Side-chain swaps in a minibinder against a Listeria phage head closure protein

An arginine on a strand of the target, a phage head closure protein from Listeria, meets both acidic side chains and an aromatic ring from an 83-residue helical minibinder. Every structure and every effect on binding described here comes from computation, not from an experiment.

Target sequence: MEIGQLDTRITFNKKVQRKDDNGELKKVLAPTFSCWAEVRRATAKEFKEAEGRSTKITFAVRQQQQKKIETDMVITFEGGNFEVVETLPDYRKKELFLIKGELVEW

Starting binder sequence: SLEARLARRYRRQLRRLGPDRFGRIVHRVFRRLFARVRPGSPAHKLVVRARNAAYDVYDEHMNGFIAAEAAIGPEAFARKHHQ

Here is the predicted structure of the unmutated complex.
């Protein structure tokens, strides 16, 4: 993998409540911002522990995005929604910031 | 500054090409440039600065649509941008 390649677009969303046509409150995702990311797949160990169904993805973004990211956000990536579980700096690539997401149904 | 000059150029290219084509070209160009430069070299640092300027311009453009939708609501946004 080439260093410095963030080749995937991801969108960060906030969870909000909006009224539908019947006046009922529904929880929906409201896009907040999008940015480039590198998608890092689960390790072979993590993949086996999830019984071949990886529900966790690590996203690497430019460090500059860190201020915009809150732990209650949901990432949309290729039609899937991933709740932010953990954030941490990438100590090896200090220009990057890591977000662990877990697949959720929305 | 270099970033400011690049940003002006990238904004022109983005307007001309549209976000989809601009994004594809940015990825193709910088994939090739990163493959040709030694990590830690002065050339590598310039490529990083140029890529970051292109990413900033792309983010500015795309996030403008997100901000506009938030301000007027998804139904009003869809009517305004239904092309």
């Amino acid at each position: 993998m080439e260093i410095g390649q963030l080749d995937t677009r991801i969108t960060f969303n906030k969870k909000v409540q909006r009224k539908d046509d019947n006046g009922e409150l529904k929880k929906v995702l409201a896009p907040t911002f999008s940015c480039w990311a590198e998608v890092r797949r689960a390790t072979a160990k993590e993949f086996k522990e999830a019984e071949g169904r990886s529900t966790k993805i690590t996203f690497a973004v430019r460090q500059q995005q860190q201020k915009k990211i809150e732990t209650d956000m949901v990432i949309t990536f290729e039609g899937g929604n991933f709740e932010v579980v953990e954030t941490l700096p990438d100590y090896r690539k200090k220009e990057l910031f890591l977000i662990k997401g877990e697949l959720v149904e929305w | 500054s270099l970033e400011a000059r690049l940003a002006r150029r990238y904004r022109r290219q983005l307007r001309r090409l549209g976000p989809d084509r601009f994004g594809r070209i940015v990825h193709r160009v910088f994939r090739r440039l990163f493959a040709r430069v030694r990590p830690g070299s002065p050339a590598h640092k310039l490529v990083v600065r140029a890529r970051n300027a292109a990413y900033d311009v792309y983010d500015e453009h795309m996030n403008g649509f997100i901000a506009a939708e938030a301000a007027i609501g998804p139904e009003a946004f869809a009517r305004k941008h239904h092309q």

That arginine is the target's R62, and it faces the binder's third helix. Along this helix, Y55 lies against target L6, W36 and R62, D56 pairs with R62, Y58 rests on R9 and W36, and D59 pairs with both arginines. Farther on, binder N63 and I66 cover the target strand from P31 to S34. Each variant is compared with the reference, meaning the best design so far, and every swap is in the binder.

D59A replaces a third-helix aspartate that forms salt bridges with target R9 and R62, hydrogen bonds to Q65 and touches C35. In predicted binding, D59A versus the reference gives a large advantage to the reference. The variant has no reliable pose, so its contacts cannot be read, but alanine has no charge to offer either arginine.

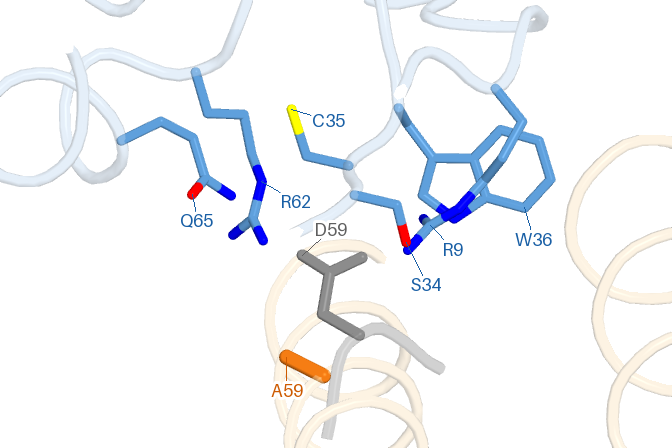
D59A laid onto the reference pose, with the old side chain in gray, the new one in orange and target residues, including R9, R62 and Q65, in blue. Dashes in these pictures mark polar contacts in a single prediction; the text follows the consensus of the predictions, so the two can differ.

D59S puts a small polar residue in place of the same arginine-bridging aspartate. The swap is predicted to weaken binding greatly, and again the binder cannot be placed with confidence. A hydroxyl can make hydrogen bonds, but it is probably no substitute for a carboxylate between two positive charges.

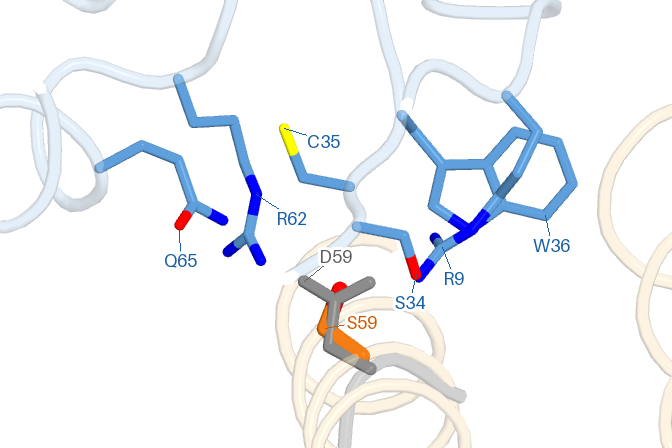
D59S laid onto the reference pose, near target R9, R62 and Q65.

D59W exchanges that aspartate, with its links to target R9, R62 and Q65, for a large aromatic ring. This variant is expected to lose much of its affinity, and no dependable pose emerges. Since small and large replacements fare alike, the missing charge is a likelier common cause than size.

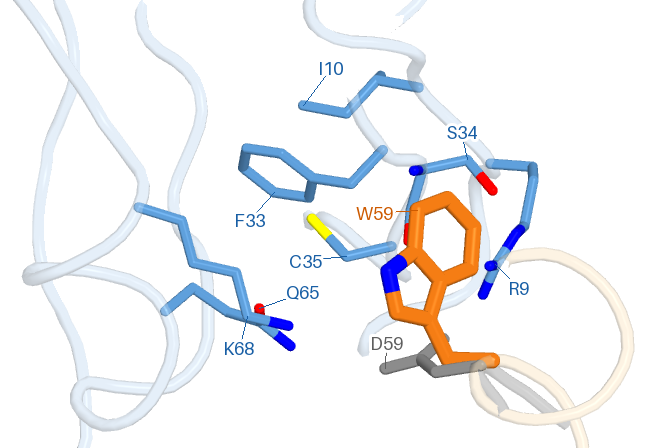
D59W laid onto the reference pose, among target residues including R9, F33, C35 and Q65.

A68E adds an acid on the third helix, where alanine makes no lasting contact with the target. Placed in the reference, it shifts predicted binding strongly in the favorable direction, and the variant becomes the new reference. The glutamate makes no lasting contact either, so the contacts do not explain the gain.

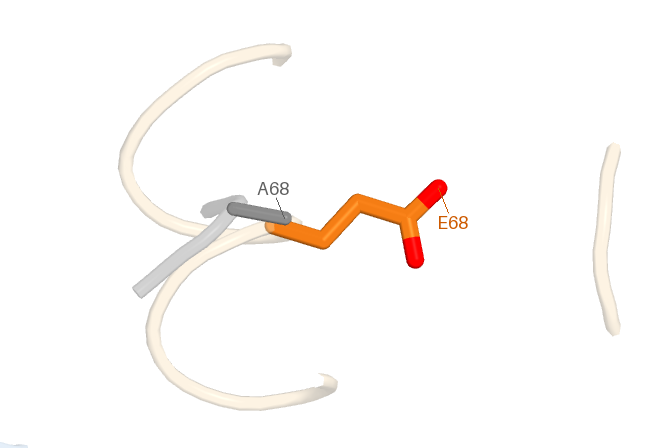
A68E, with no target residue close enough to draw.

M62E changes a third-helix methionine that only grazes target R9 and S34. The modelled interaction gains strength over the reference, and the swap is carried forward with A68E. The glutamate also only grazes those residues, while binder N52 gains a hydrogen bond to target R62 and binder D59 loses its contact with C35. Extra negative charge near target R9 may help even without a steady salt bridge.

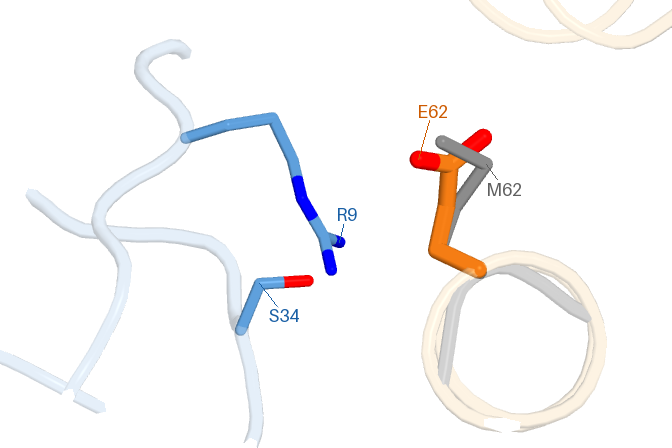
M62E beside target R9 and S34.

E69K reverses the charge of a third-helix glutamate that has no regular partner on the target. Against the reference, predicted binding is a tie, so E69 stays. The lysine finds no partner either, which suggests that the binder's net charge alone does not decide the result.

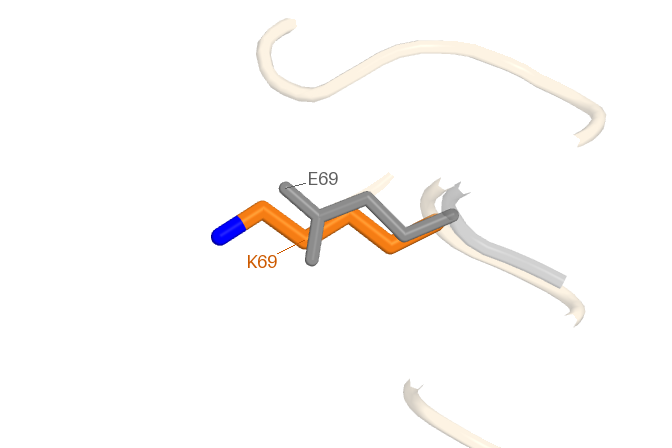
E69K, with no target residue near enough to show.

F65L trims a third-helix phenylalanine that does not consistently touch the target. The swap leaves computed binding essentially unchanged and is not kept. Leucine makes no steady contact itself. Elsewhere, binder F34 settles against target G4 and binder V48 against target I3, so new contacts need not bring a net benefit.

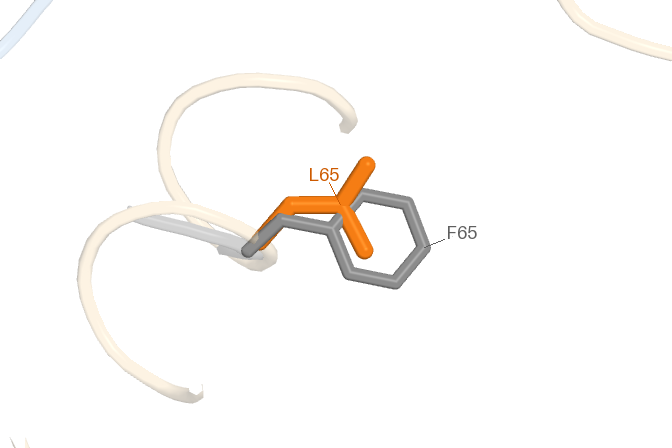
F65L, with no target residue within drawing range.

Y58D removes the third-helix tyrosine that rests on target R9 and W36. The variant is predicted to lose a great deal of affinity. Aspartate still touches W36 and even hydrogen bonds to it, but the contact with R9 is gone. A broad ring probably covers the flat faces of arginine and tryptophan in a way that a short acid cannot.

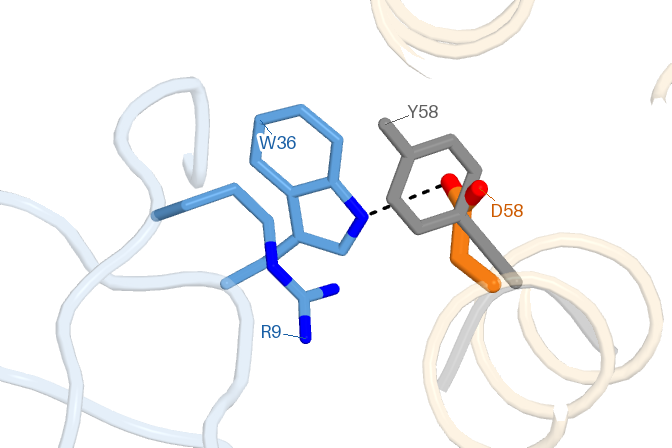
Y58D beside target R9 and W36.

D56W replaces the third helix's other aspartate partner of target R62. Introduced into the reference, it shifts predicted binding sharply for the worse, and no trustworthy pose is found. Tryptophan cannot form the salt bridge, and its bulk may also be hard to accommodate.

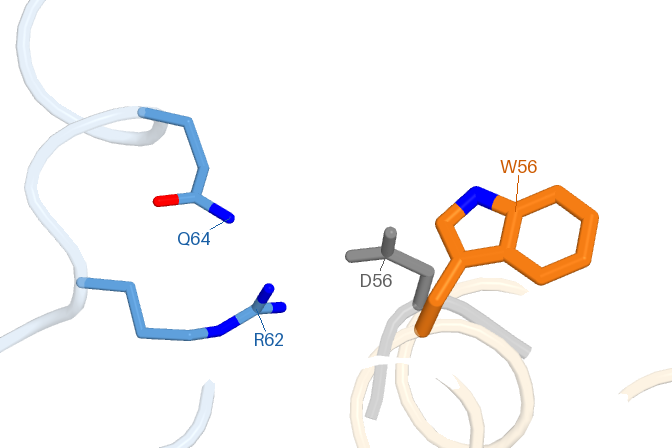
D56W beside target R62 and Q64.

Y58Q puts a neutral amide where the tyrosine meets target R9 and W36. The modelled interaction loses much of its strength against the reference. Like aspartate, glutamine touches and hydrogen bonds to W36 but leaves R9. Binder E62 picks up a salt bridge to target R9 and contacts with S34, while binder N52 loses its hydrogen bond to R62. With a neutral and a charged replacement both costly, the lost ring is the likely cause.

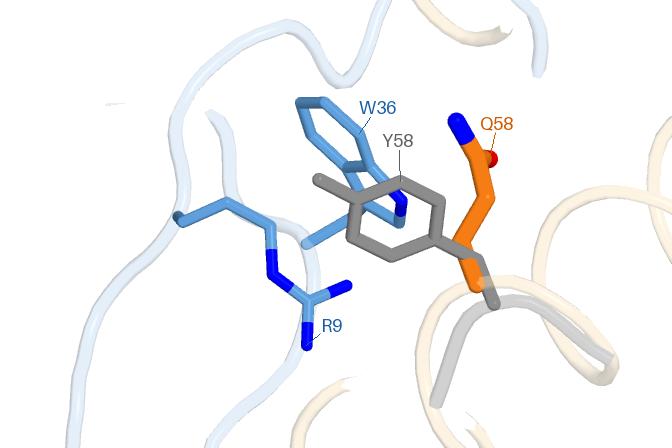
Y58Q beside target R9 and W36.

D56G strips away the side chain at binder position 56, which forms a salt bridge with target R62. Set against the reference, the prediction favors the reference by a wide margin. Glycine hardly reaches R62. It may also loosen the helix, but what it shares with tryptophan here is the loss of the charge pair.

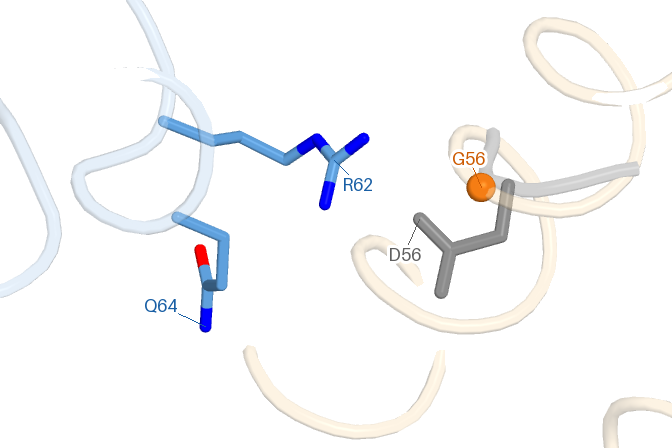
D56G beside target R62 and Q64.

N52T alters a third-helix asparagine that hydrogen bonds to target R62 through both backbone and side chain. The swap is predicted to weaken binding severely. Threonine only brushes R62, probably because its short, branched side chain cannot reach as the amide does. New bonds from binder H27 to the target L6 backbone, and from binder E62 to target R9 and S34, do not compensate.

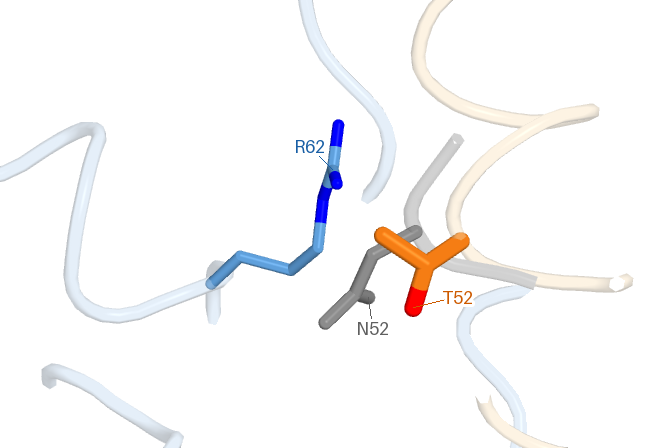
N52T beside target R62.

I66F enlarges the third-helix isoleucine that sits on target P31, T32 and F33. The variant is expected to lose affinity by a large margin. Phenylalanine keeps those contacts and adds S34, and binder E62 gains bonds to target R9 and S34, so the contacts alone do not explain the loss. The rigid ring may fit the strand's surface less comfortably than isoleucine.

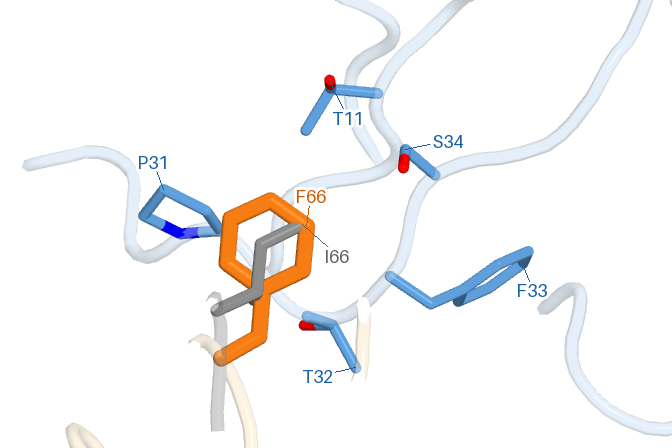
I66F with target T11, P31, T32, F33 and S34.

V48R lengthens a third-helix valine that lightly touches target E95. In the reference background, it leaves predicted binding about where it was, and V48 stays. The arginine lies against E95 and forms a salt bridge with it, but binder N52 loses its hydrogen bond to target R62. The gain and the loss may cancel.

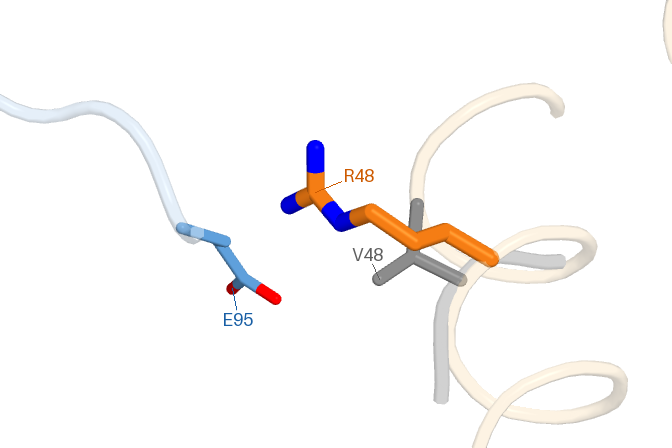
V48R beside target E95.

A35R places a positive charge on the second helix, at an alanine with no persistent target contact. The modelled interaction keeps roughly the strength of the reference, and the swap is set aside. The arginine does not engage the target either, which probably accounts for the indifference.

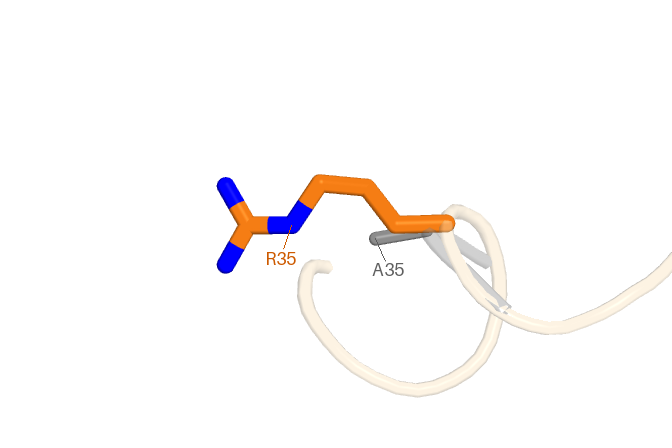
A35R, with no target residue close enough to appear.

H27V replaces a second-helix histidine that, in the current reference, leans on target D7. In the predicted comparison with the reference, the advantage goes to the variant, so H27V joins M62E and A68E. Valine keeps the contact with D7 and also meets W36, as the histidine does in the starting design. A compact nonpolar side chain may suit the tryptophan's surface better than a polar ring.

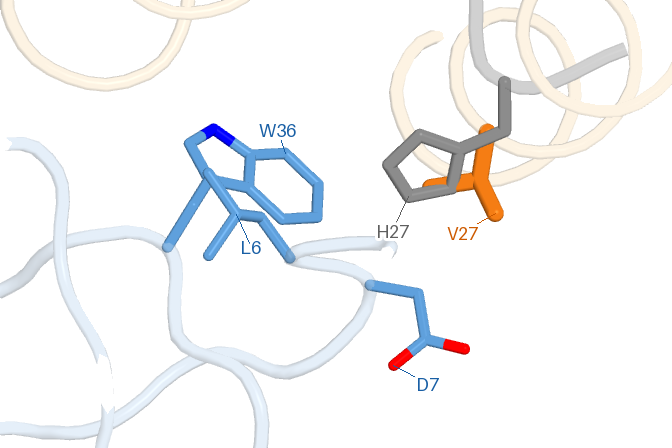
H27V with target L6, D7 and W36.

F65L is now made in the reference carrying V27, where the phenylalanine still has no stable target contact. It again leaves computed binding about the same and is not adopted. Leucine likewise stays unengaged, consistent with a position outside the interface.

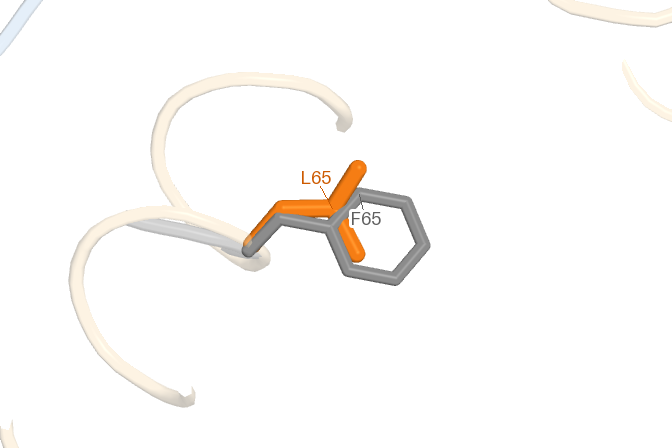
F65L, with no target residue near enough to draw.

D59F puts a nonpolar ring in place of the aspartate that bridges target R9 and R62 and hydrogen bonds to Q65. The variant is predicted to suffer a large loss of affinity, and its pose is uncertain. The swaps adopted so far apparently cannot make up for removing this charge.

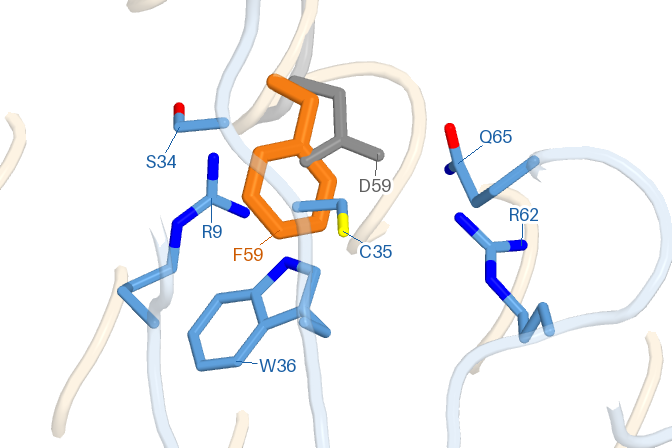
D59F laid onto the reference pose, near target R9, R62 and Q65.

E69K is also repeated alongside V27, with the glutamate still lacking a steady target partner. Placed in this reference, it leaves predicted binding much where it was, and E69 is retained. Lysine again makes no lasting contact, so the sign of the charge here seems to matter little.

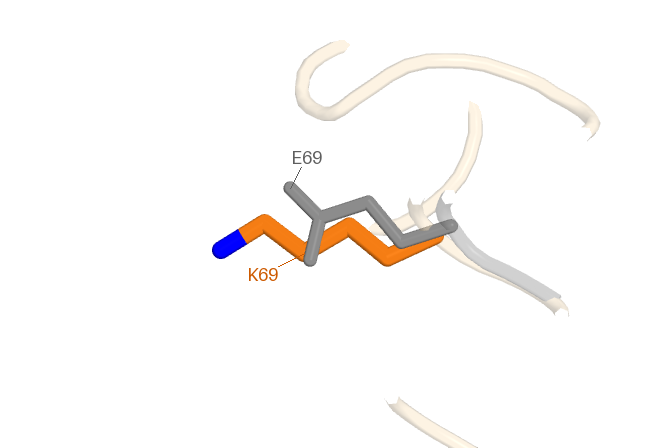
E69K, with no target residue within drawing range.

The best design overall is H27V+M62E+A68E, which has a confidently modelled interface and is predicted to bind far better than the start.

Final binder sequence: SLEARLARRYRRQLRRLGPDRFGRIVVRVFRRLFARVRPGSPAHKLVVRARNAAYDVYDEHENGFIAEEAAIGPEAFARKHHQ

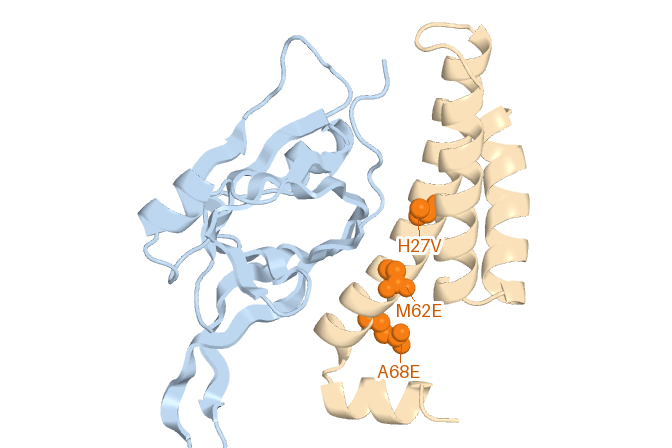
The whole final complex, with the target in pale blue, the binder in pale orange and the side chains changed by H27V+M62E+A68E as orange spheres.

The predictions favor a binder whose third helix answers the target's arginines with well-placed oxygen atoms. That means an aspartate at binder position 59 between target R9 and R62, another at 56 for R62 and Q64, and an asparagine at 52 to hydrogen bond to R62. They also favor an aromatic ring at binder position 58 over target R9 and W36, isoleucine at 66 on the strand from P31 to F33, and a small nonpolar residue at 27 beside D7 and W36. In the final model, binder Y55 hydrogen bonds to the target L6 backbone, binder N63 bonds to S34, and binder R31 pairs with D7, although no variant tests these positions.

At the margins, the predictions favor glutamate at binder positions 62 and 68, the latter for no reason visible in the contacts, and are indifferent to the swaps tried at 35, 48, 65 and 69. They argue against removing the charge at 56 or 59, trading the ring at 58 for a smaller polar group, putting threonine at 52, or enlarging 66 to phenylalanine, even when the change brings new contacts.